Client: The target is a DUF6439 family protein from an unclassified Synechococcus.

Target sequence: MSTLQQWPEASRASAESLHRLLTIDNRNWHAQKSQPQRRGAEQLAAALVQLLDPSNPPNAPLSTQQRQDAIALLESALGWLRGELKDPGCPSHGH

Starting nanobody: EVQLVESGGGLVQAGGSLRLSCVASGIDIIFQVMAWYRQPPGNERDWVATITPRRTNYADSVKGRFTVSRDNAKNTLYLQMNSLEPEDTATYYCWDITGGIWGQGTLVTVSS

Predicted starting complex, target first:
């Protein structure tokens, strides 16, 4: 049986902190203009959180769920970065 | 702060239809990567469908029978389930992949 390795200490905590900092919630959205690059960055940070989960050690394959979730996040992030997705801004501000 | 609440589960006969709702608060779901998962009794959670701001993808077992949609005005994710089969019996979960938040689940039972 191979010995499972661990992600570097604090890597998960750092990704989670970054993700929280980048999260756009209802309060942030209404107070801020459209931020498609930040939407992309949020998706990338969320993907890192999925990958760095302790249940997915760095020397083993991802779980089916986490692989699917991470891929979906990366595809969405790519759509934001390529300008293929639109953030219309807060509904109260119009377009 | 962020919550997802599923509803619409229940008992339905095989061949029937049911629409599940997932109401979100604290975030705007239009920008999230969202999914429906289900957990059959005594089994692991299975992927059902994923919706991004651009696309929807379905598991082969539900393709053509289930449809995911969003209603921005109600901040609600839907799962329309048609042609239900007994093997669709499960607790259905709304999953905000971007935010890392699961809903509490809603039970769907399909009787033969």
């Amino acid at each position: 049986m191979s010995t499972l390795q661990q992600w570097p200490e604090a890597s998960r905590a750092s990704a989670e902190s970054l993700h929280r900092l980048l999260t756009i919630d209802n309060r942030n959205w209404h107070a801020q203009k459209s931020q498609p690059q930040r939407r992309g960055a949020e998706q990338l940070a969320a993907a890192l959180v999925q990958l760095l989960d302790p249940s997915n050690p760095p020397n083993a394959p991802l779980s089916t769920q986490q692989r699917q979730d991470a891929i979906a996040l990366l595809e969405s992030a790519l759509g934001w970065l390529r300008g293929e997705l639109k953030d219309p801004g807060c509904p109260s501000h119009g377009h | 702060e962020v919550q997802l609440v599923e509803s619409g589960g229940g008992l339905v006969q095989a061949g029937g239809s049911l629409r599940l709702s997932c109401v979100a608060s604290g975030i705007d779901i239009i920008f999230q990567v969202m999914a429906w998962y289900r957990q059959p009794p005594g089994n692991e959670r299975d992927w059902v469908a994923t919706i991004t701001p651009r696309r929807t993808n379905y598991a082969d077992s539900v393709k053509g029978r289930f449809t995911v949609s969003r209603d921005n005005a109600k901040n609600t994710l839907y799962l329309q389930m048609n042609s239900l089969e007994p093997e669709d019996t499960a607790t259905y979960y709304c999953w905000d992949i971007t935010g890392g938040i699961w809903g509490q689940g809603t039970l769907v039972t399909v009787s033969s």

Consultant: Every structure and binding outcome here is computed rather than measured.

Client: Numbering sequentially along each chain, how do the binder mutations F31→K and W95→F affect affinity?

Consultant: Predicted affinity falls sharply. In the parent, F31 in CDR1 lies against target W29, R39, W80, D87 and P88, while W95 in CDR3 hydrogen-bonds to target D69. Phenylalanine cannot donate that bond, and lysine may be repelled by R39. The variant has no reliable pose, so these are inferences, and the starting design stays.

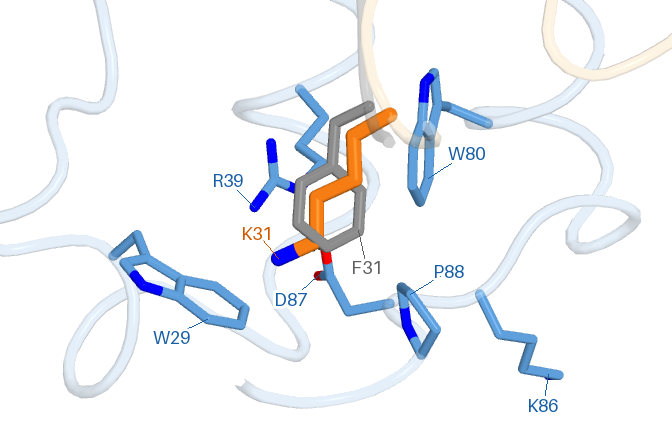
F31→K near target W29, R39 and W80, with the old side chain gray, the new one orange and target residues blue. Each close-up shows one of several predicted models, with close polar atoms joined by dashes; only those that persist from model to model count as bonds in the text.

Client: Predict the consequence of I97→V and G99→K for target engagement.

Consultant: Engagement is probably stronger, and this variant becomes the parent. Both mutations are in CDR3. V97 keeps isoleucine's packing on target D69 and L73. G99 only grazed target H19, whereas K99 rests on target T23, hydrogen-bonds to the I24 backbone and forms a salt bridge with E42. The lysine is the likelier contributor, although binder T98 loses its contacts with target Q43.

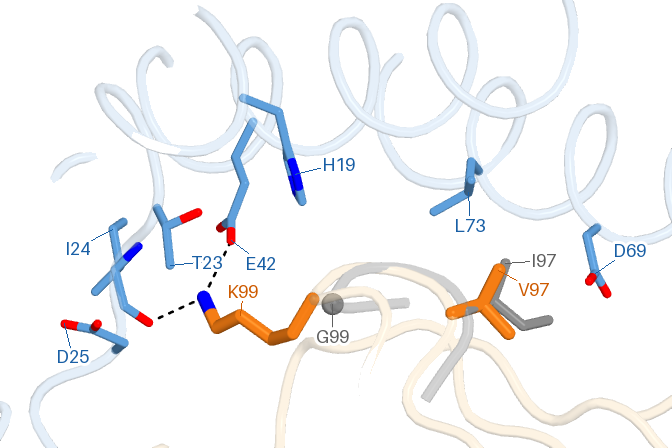
I97→V and G99→K with target T23, I24, E42, D69 and L73.

Client: Give me a call on D28→E with V33→L: keep, cut or indifferent?

Consultant: Cut; predicted binding is much worse. These CDR1 mutations lengthen D28, which lay against target W29, and V33, which met target A72 and L73. Crowding is possible, but without a dependable pose the cause is unclear.

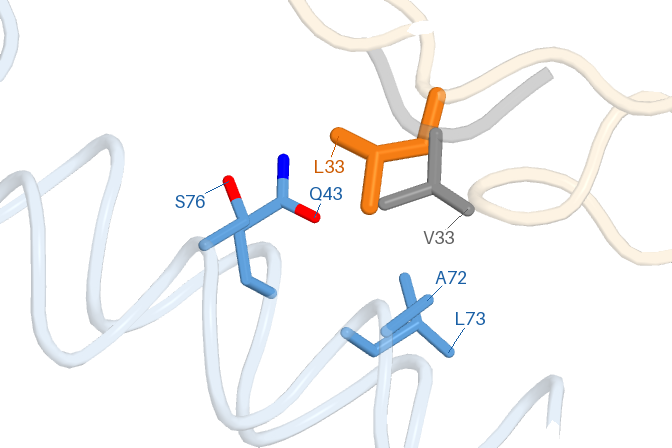
V33→L beside target A72 and L73.

Client: Are R54→L and G100→L tolerated without loss of affinity?

Consultant: Yes, and predicted affinity even improves greatly, making this the parent. In CDR2, L54 gives up arginine's salt bridge to target E84 but still packs against L85. In CDR3, L100 reaches target H19 and V49, where glycine had no stable contact. Burying more nonpolar surface plausibly outweighs the lost charge pair.

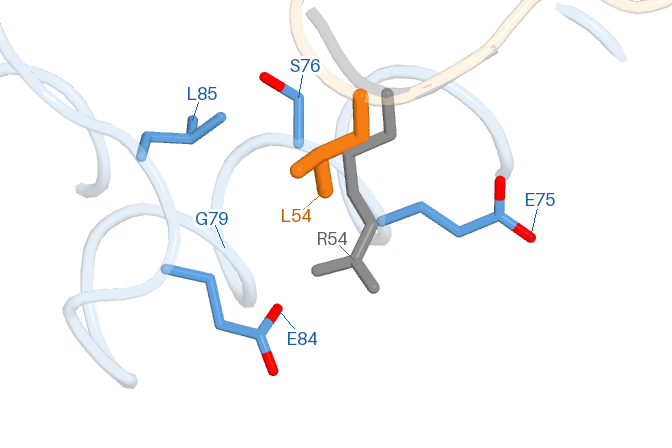
R54→L near target E84 and L85.

Client: True or false: L54→I with L100→V would boost affinity.

Consultant: False; predicted affinity drops steeply. I54 only skims target L85 and its surroundings, while V100 loses target V49 and hardly reaches H19. Both remain hydrophobic but branch closer to the backbone, which suggests that shape and reach matter.

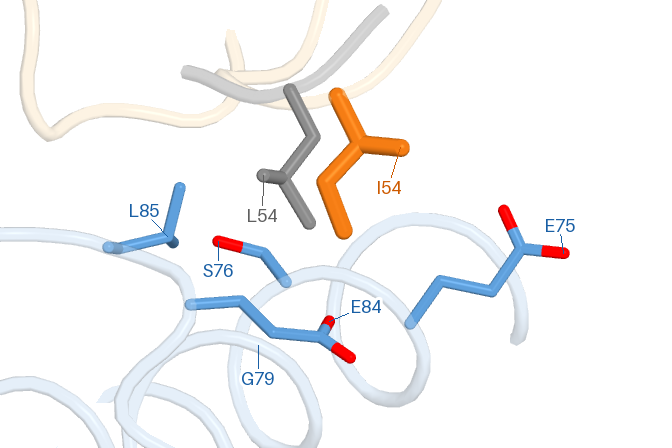
L54→I near target E75, S76, G79 and L85.

Client: Are T98→H and L100→V likely to make the binder stickier?

Consultant: No, it is predicted to be far less sticky. H98 gains a hydrogen bond to target E42 and packing on L73, but loses threonine's backbone bond to H19. Binder K99 loses its hold on target T23, I24 and E42, and V100 again gives up leucine's packing. The bulky ring may disturb CDR3, though the valine could also explain the drop.

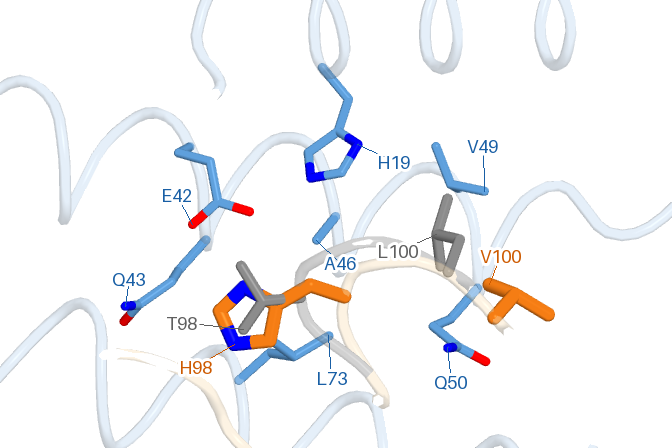
T98→H and L100→V among target H19, E42, Q43 and V49.

Client: Evaluate the effect of P53→H and W95→S.

Consultant: Computed affinity decreases. H53 in CDR2 keeps proline's contact with target L85 and adds S76, but binder L54 comes off L85. S95 appears too short to replace tryptophan's hydrogen bond to target D69. Either loss could matter.

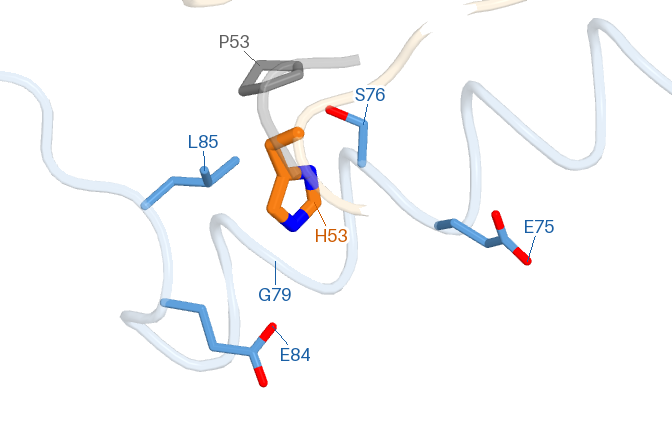
P53→H near target S76 and L85.

Client: What do P53→V and N57→R do to engagement?

Consultant: Probably little, so the parent stays. V53 meets target L85 as proline did. R57, also in CDR2, turns a glancing contact with target E75 into a salt bridge, without evident benefit. Such pairs may barely repay the cost of shedding water.

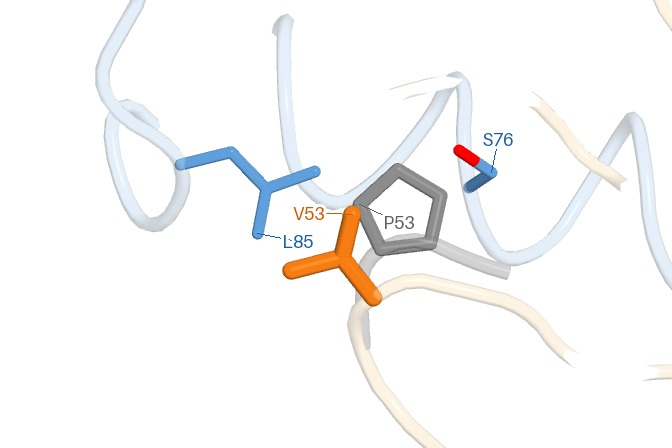
P53→V beside target S76 and L85.

Client: Keep or cut F31→G with L54→P?

Consultant: Cut; modelled binding worsens and the pose shifts. G31 trades the ring's broad packing and a backbone bond to target Q43 for a backbone bond to R39. P54 loses target L85. Removing nonpolar contact from two loops at once may be the problem.

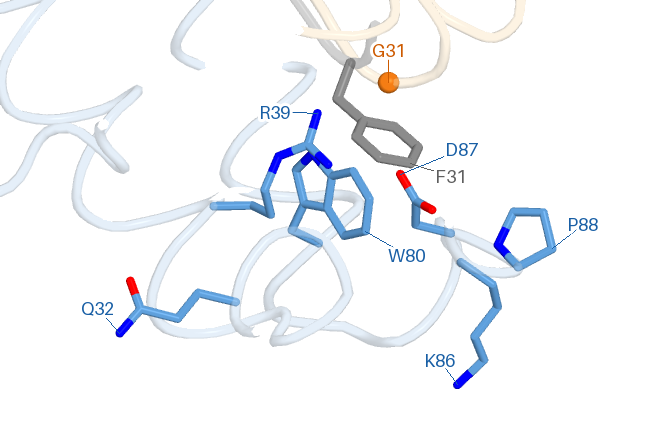
F31→G near target R39, W80, D87 and P88.

Client: Can the binder take F31→S and T98→V without losing affinity?

Consultant: Yes, predicted affinity actually rises, and this becomes the parent. S31 also gives up the aromatic packing, but hydrogen-bonds to target R39 through both backbone and side chain. Binder D28 now engages target W29 and K33. V98 keeps threonine's contacts with target H19, E42 and Q43 and adds L73, a suitable neighbor for a methyl replacing a hydroxyl. Either mutation may contribute.

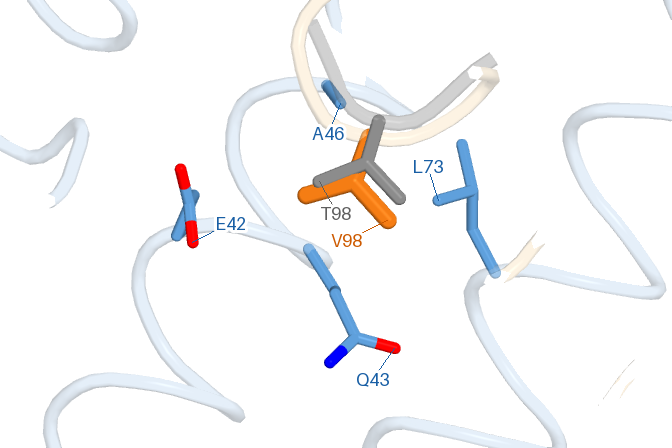
T98→V among target E42, Q43, A46 and L73.

Client: True or false: T50→D with V97→A would raise affinity.

Consultant: False; predicted affinity goes down. Position 50, in CDR2, only brushes target Q68 and A72 either way, so aspartate adds an unpartnered charge near an acidic stretch of helix. A97 keeps target L73 but no longer reaches D69. Both changes could cost something.

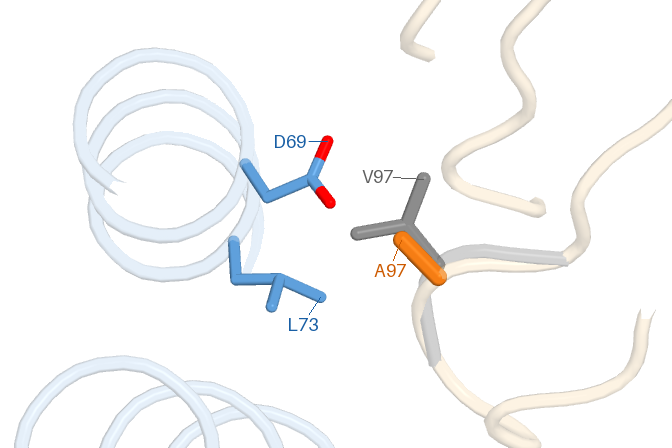
V97→A beside target D69 and L73.

Client: Would R55→P and K99→I make it stickier?

Consultant: No, the prediction is much less sticky. P55 in CDR2 loses arginine's salt bridge to target E75. I99 loses both the bridge to target E42 and the bond to the I24 backbone. Neither replacement offers a positive charge to these glutamates, which probably explains the drop.

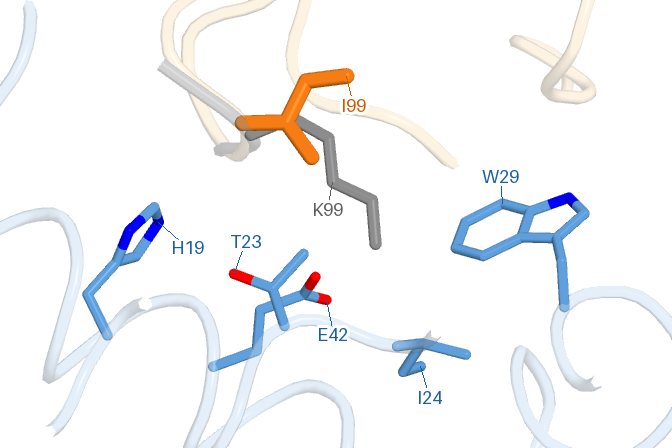
K99→I near target H19, T23, I24 and E42.

Client: How does affinity respond to D28→S and L54→W?

Consultant: It decreases greatly in the prediction. S28 loses aspartate's hydrogen bond to target W29 and salt bridge to K33, and binder S31 and Q32 let go of target R39. W54 adds target S76 and G79 to leucine's E75 and L85, but that wider contact does not appear to offset the loosened CDR1.

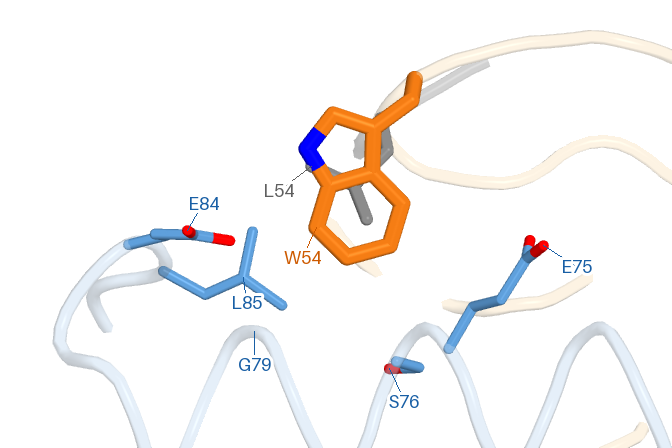
L54→W with target E75, S76, G79 and L85.

Client: Predict engagement with Q32→M and V97→P.

Consultant: It is probably weaker. M32 in CDR1 exchanges a hydrogen bond to target R39 for packing on W29. P97 still meets target D69 and L73, though proline may constrain CDR3. The lost bond is one candidate cause, and another is binder L54 slipping off target E75.

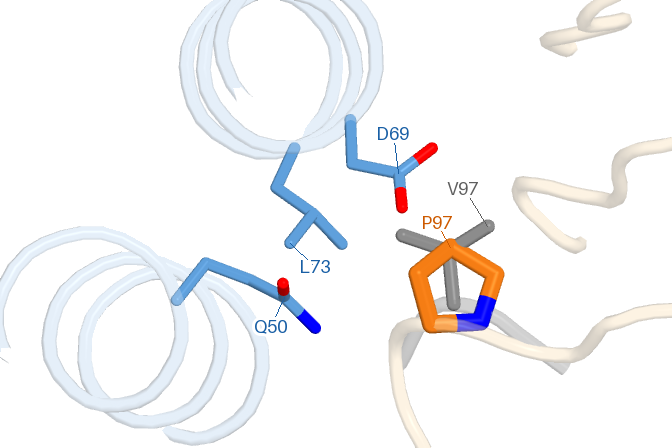
V97→P beside target D69 and L73.

Client: What is your call on R55→K with V98→T?

Consultant: Cut; binding is expected to worsen. K55 preserves the salt bridge to target E75, while T98 keeps valine's contacts except target L73. That hints at a preference for a nonpolar residue at 98, although lysine may also be an imperfect substitute for arginine.

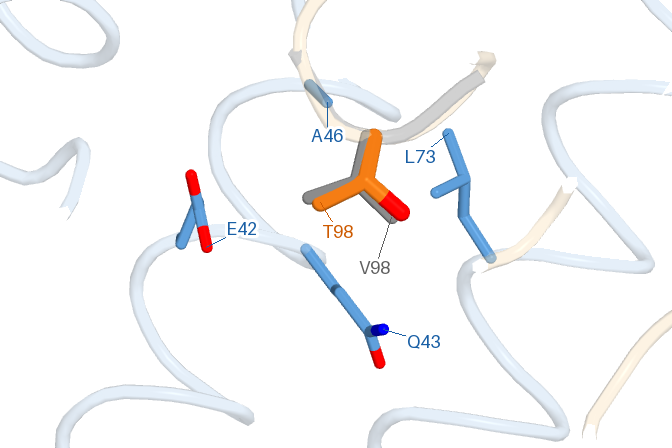
V98→T among target E42, Q43 and L73.

Client: Are V33→L and P53→L tolerated?

Consultant: No, predicted affinity is lost. L33 packs against target A72, L73 and S76, where valine now makes only faint contact, but L53 loses proline's packing on target L85. Binder D28 also loses its bond to target W29, and K99 its packing on E42. The extra bulk may unseat the loops.

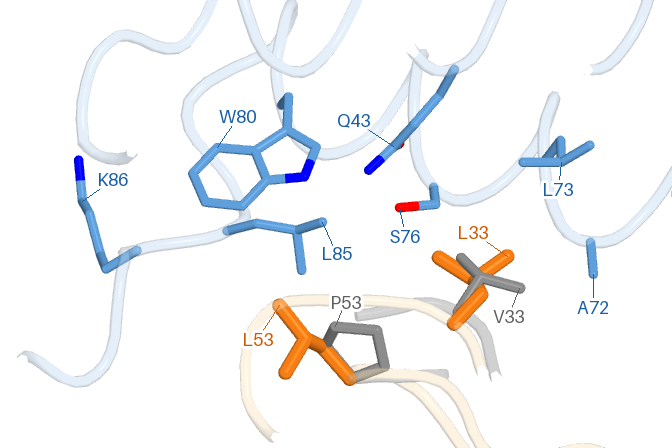
V33→L and P53→L with target A72, L73, S76 and L85.

Client: True or false: L54→Y with K99→L would boost affinity.

Consultant: False; computed affinity declines. Y54 keeps target L85, trades E75 for G79 and hydrogen-bonds to E84. L99 cannot make lysine's polar bonds to target I24 and E42, the likelier cause.

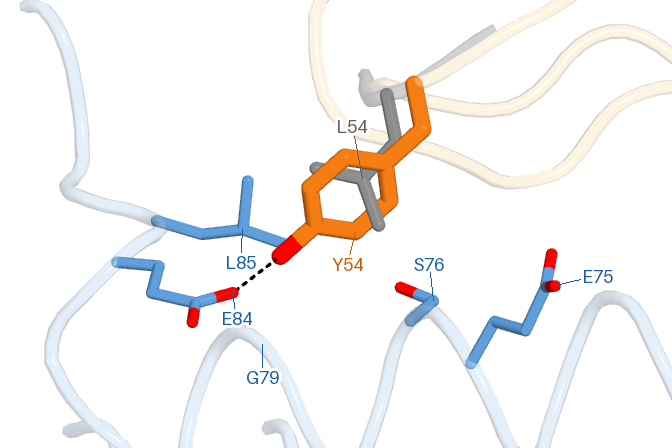
L54→Y near target G79, E84 and L85.

Client: Is the binder likely to be stickier with D28→V and K99→G?

Consultant: No, it is predicted to be less sticky. V28 still leans on target W29 but loses the hydrogen bond to it and the salt bridge to K33. G99 loses target I24 and E42, and binder S31 releases target R39. Thinning these polar links in both loops probably accounts for it.

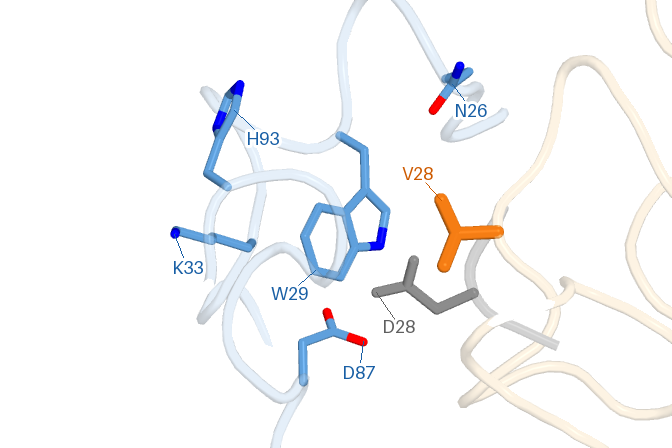
D28→V near target W29, K33 and D87.

Client: Which design comes out best overall?

Consultant: The current parent, carrying F31→S, R54→L, I97→V, T98→V, G99→K and G100→L. It is predicted to bind far better than the start, with a confidently modelled interface.

Final sequence: EVQLVESGGGLVQAGGSLRLSCVASGIDIISQVMAWYRQPPGNERDWVATITPLRTNYADSVKGRFTVSRDNAKNTLYLQMNSLEPEDTATYYCWDVVKLIWGQGTLVTVSS

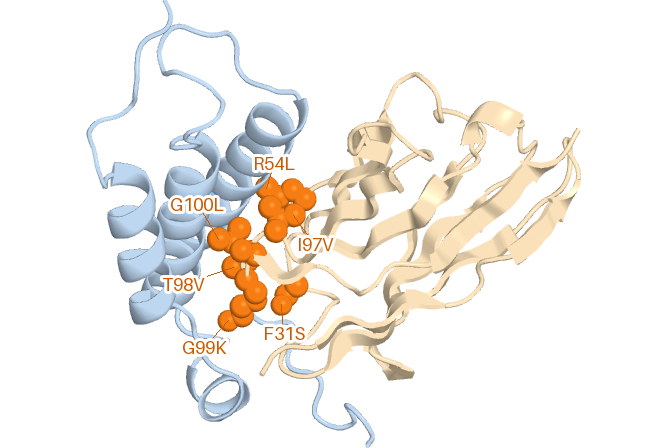
The final complex, with the target pale blue, the binder pale orange and side chains that differ from the start as orange spheres.

Client: What does this target want from a binder?

Consultant: The predictions favor a CDR3 that mixes polar anchors with fitted nonpolar side chains. W95 hydrogen-bonds to target D69, as does framework Y37. Valines at 97 and 98 meet target L73, lysine at 99 reaches target E42 and the I24 backbone, and leucine at 100 covers target H19, A46 and V49.

In CDR1, they favor aspartate at 28 for target W29 and K33, with polar S31 and Q32 bonding to target R39. In CDR2, they favor a compact residue at 53 and leucine at 54 against target L85, plus arginine at 55 for target E75.

They argue against removing the charges at 28, 55 or 99, replacing W95, shortening 100, enlarging 33 or putting aromatics at 54. Since every variant changes two residues, these preferences are inferred, with the most repeated support for K99 and L54.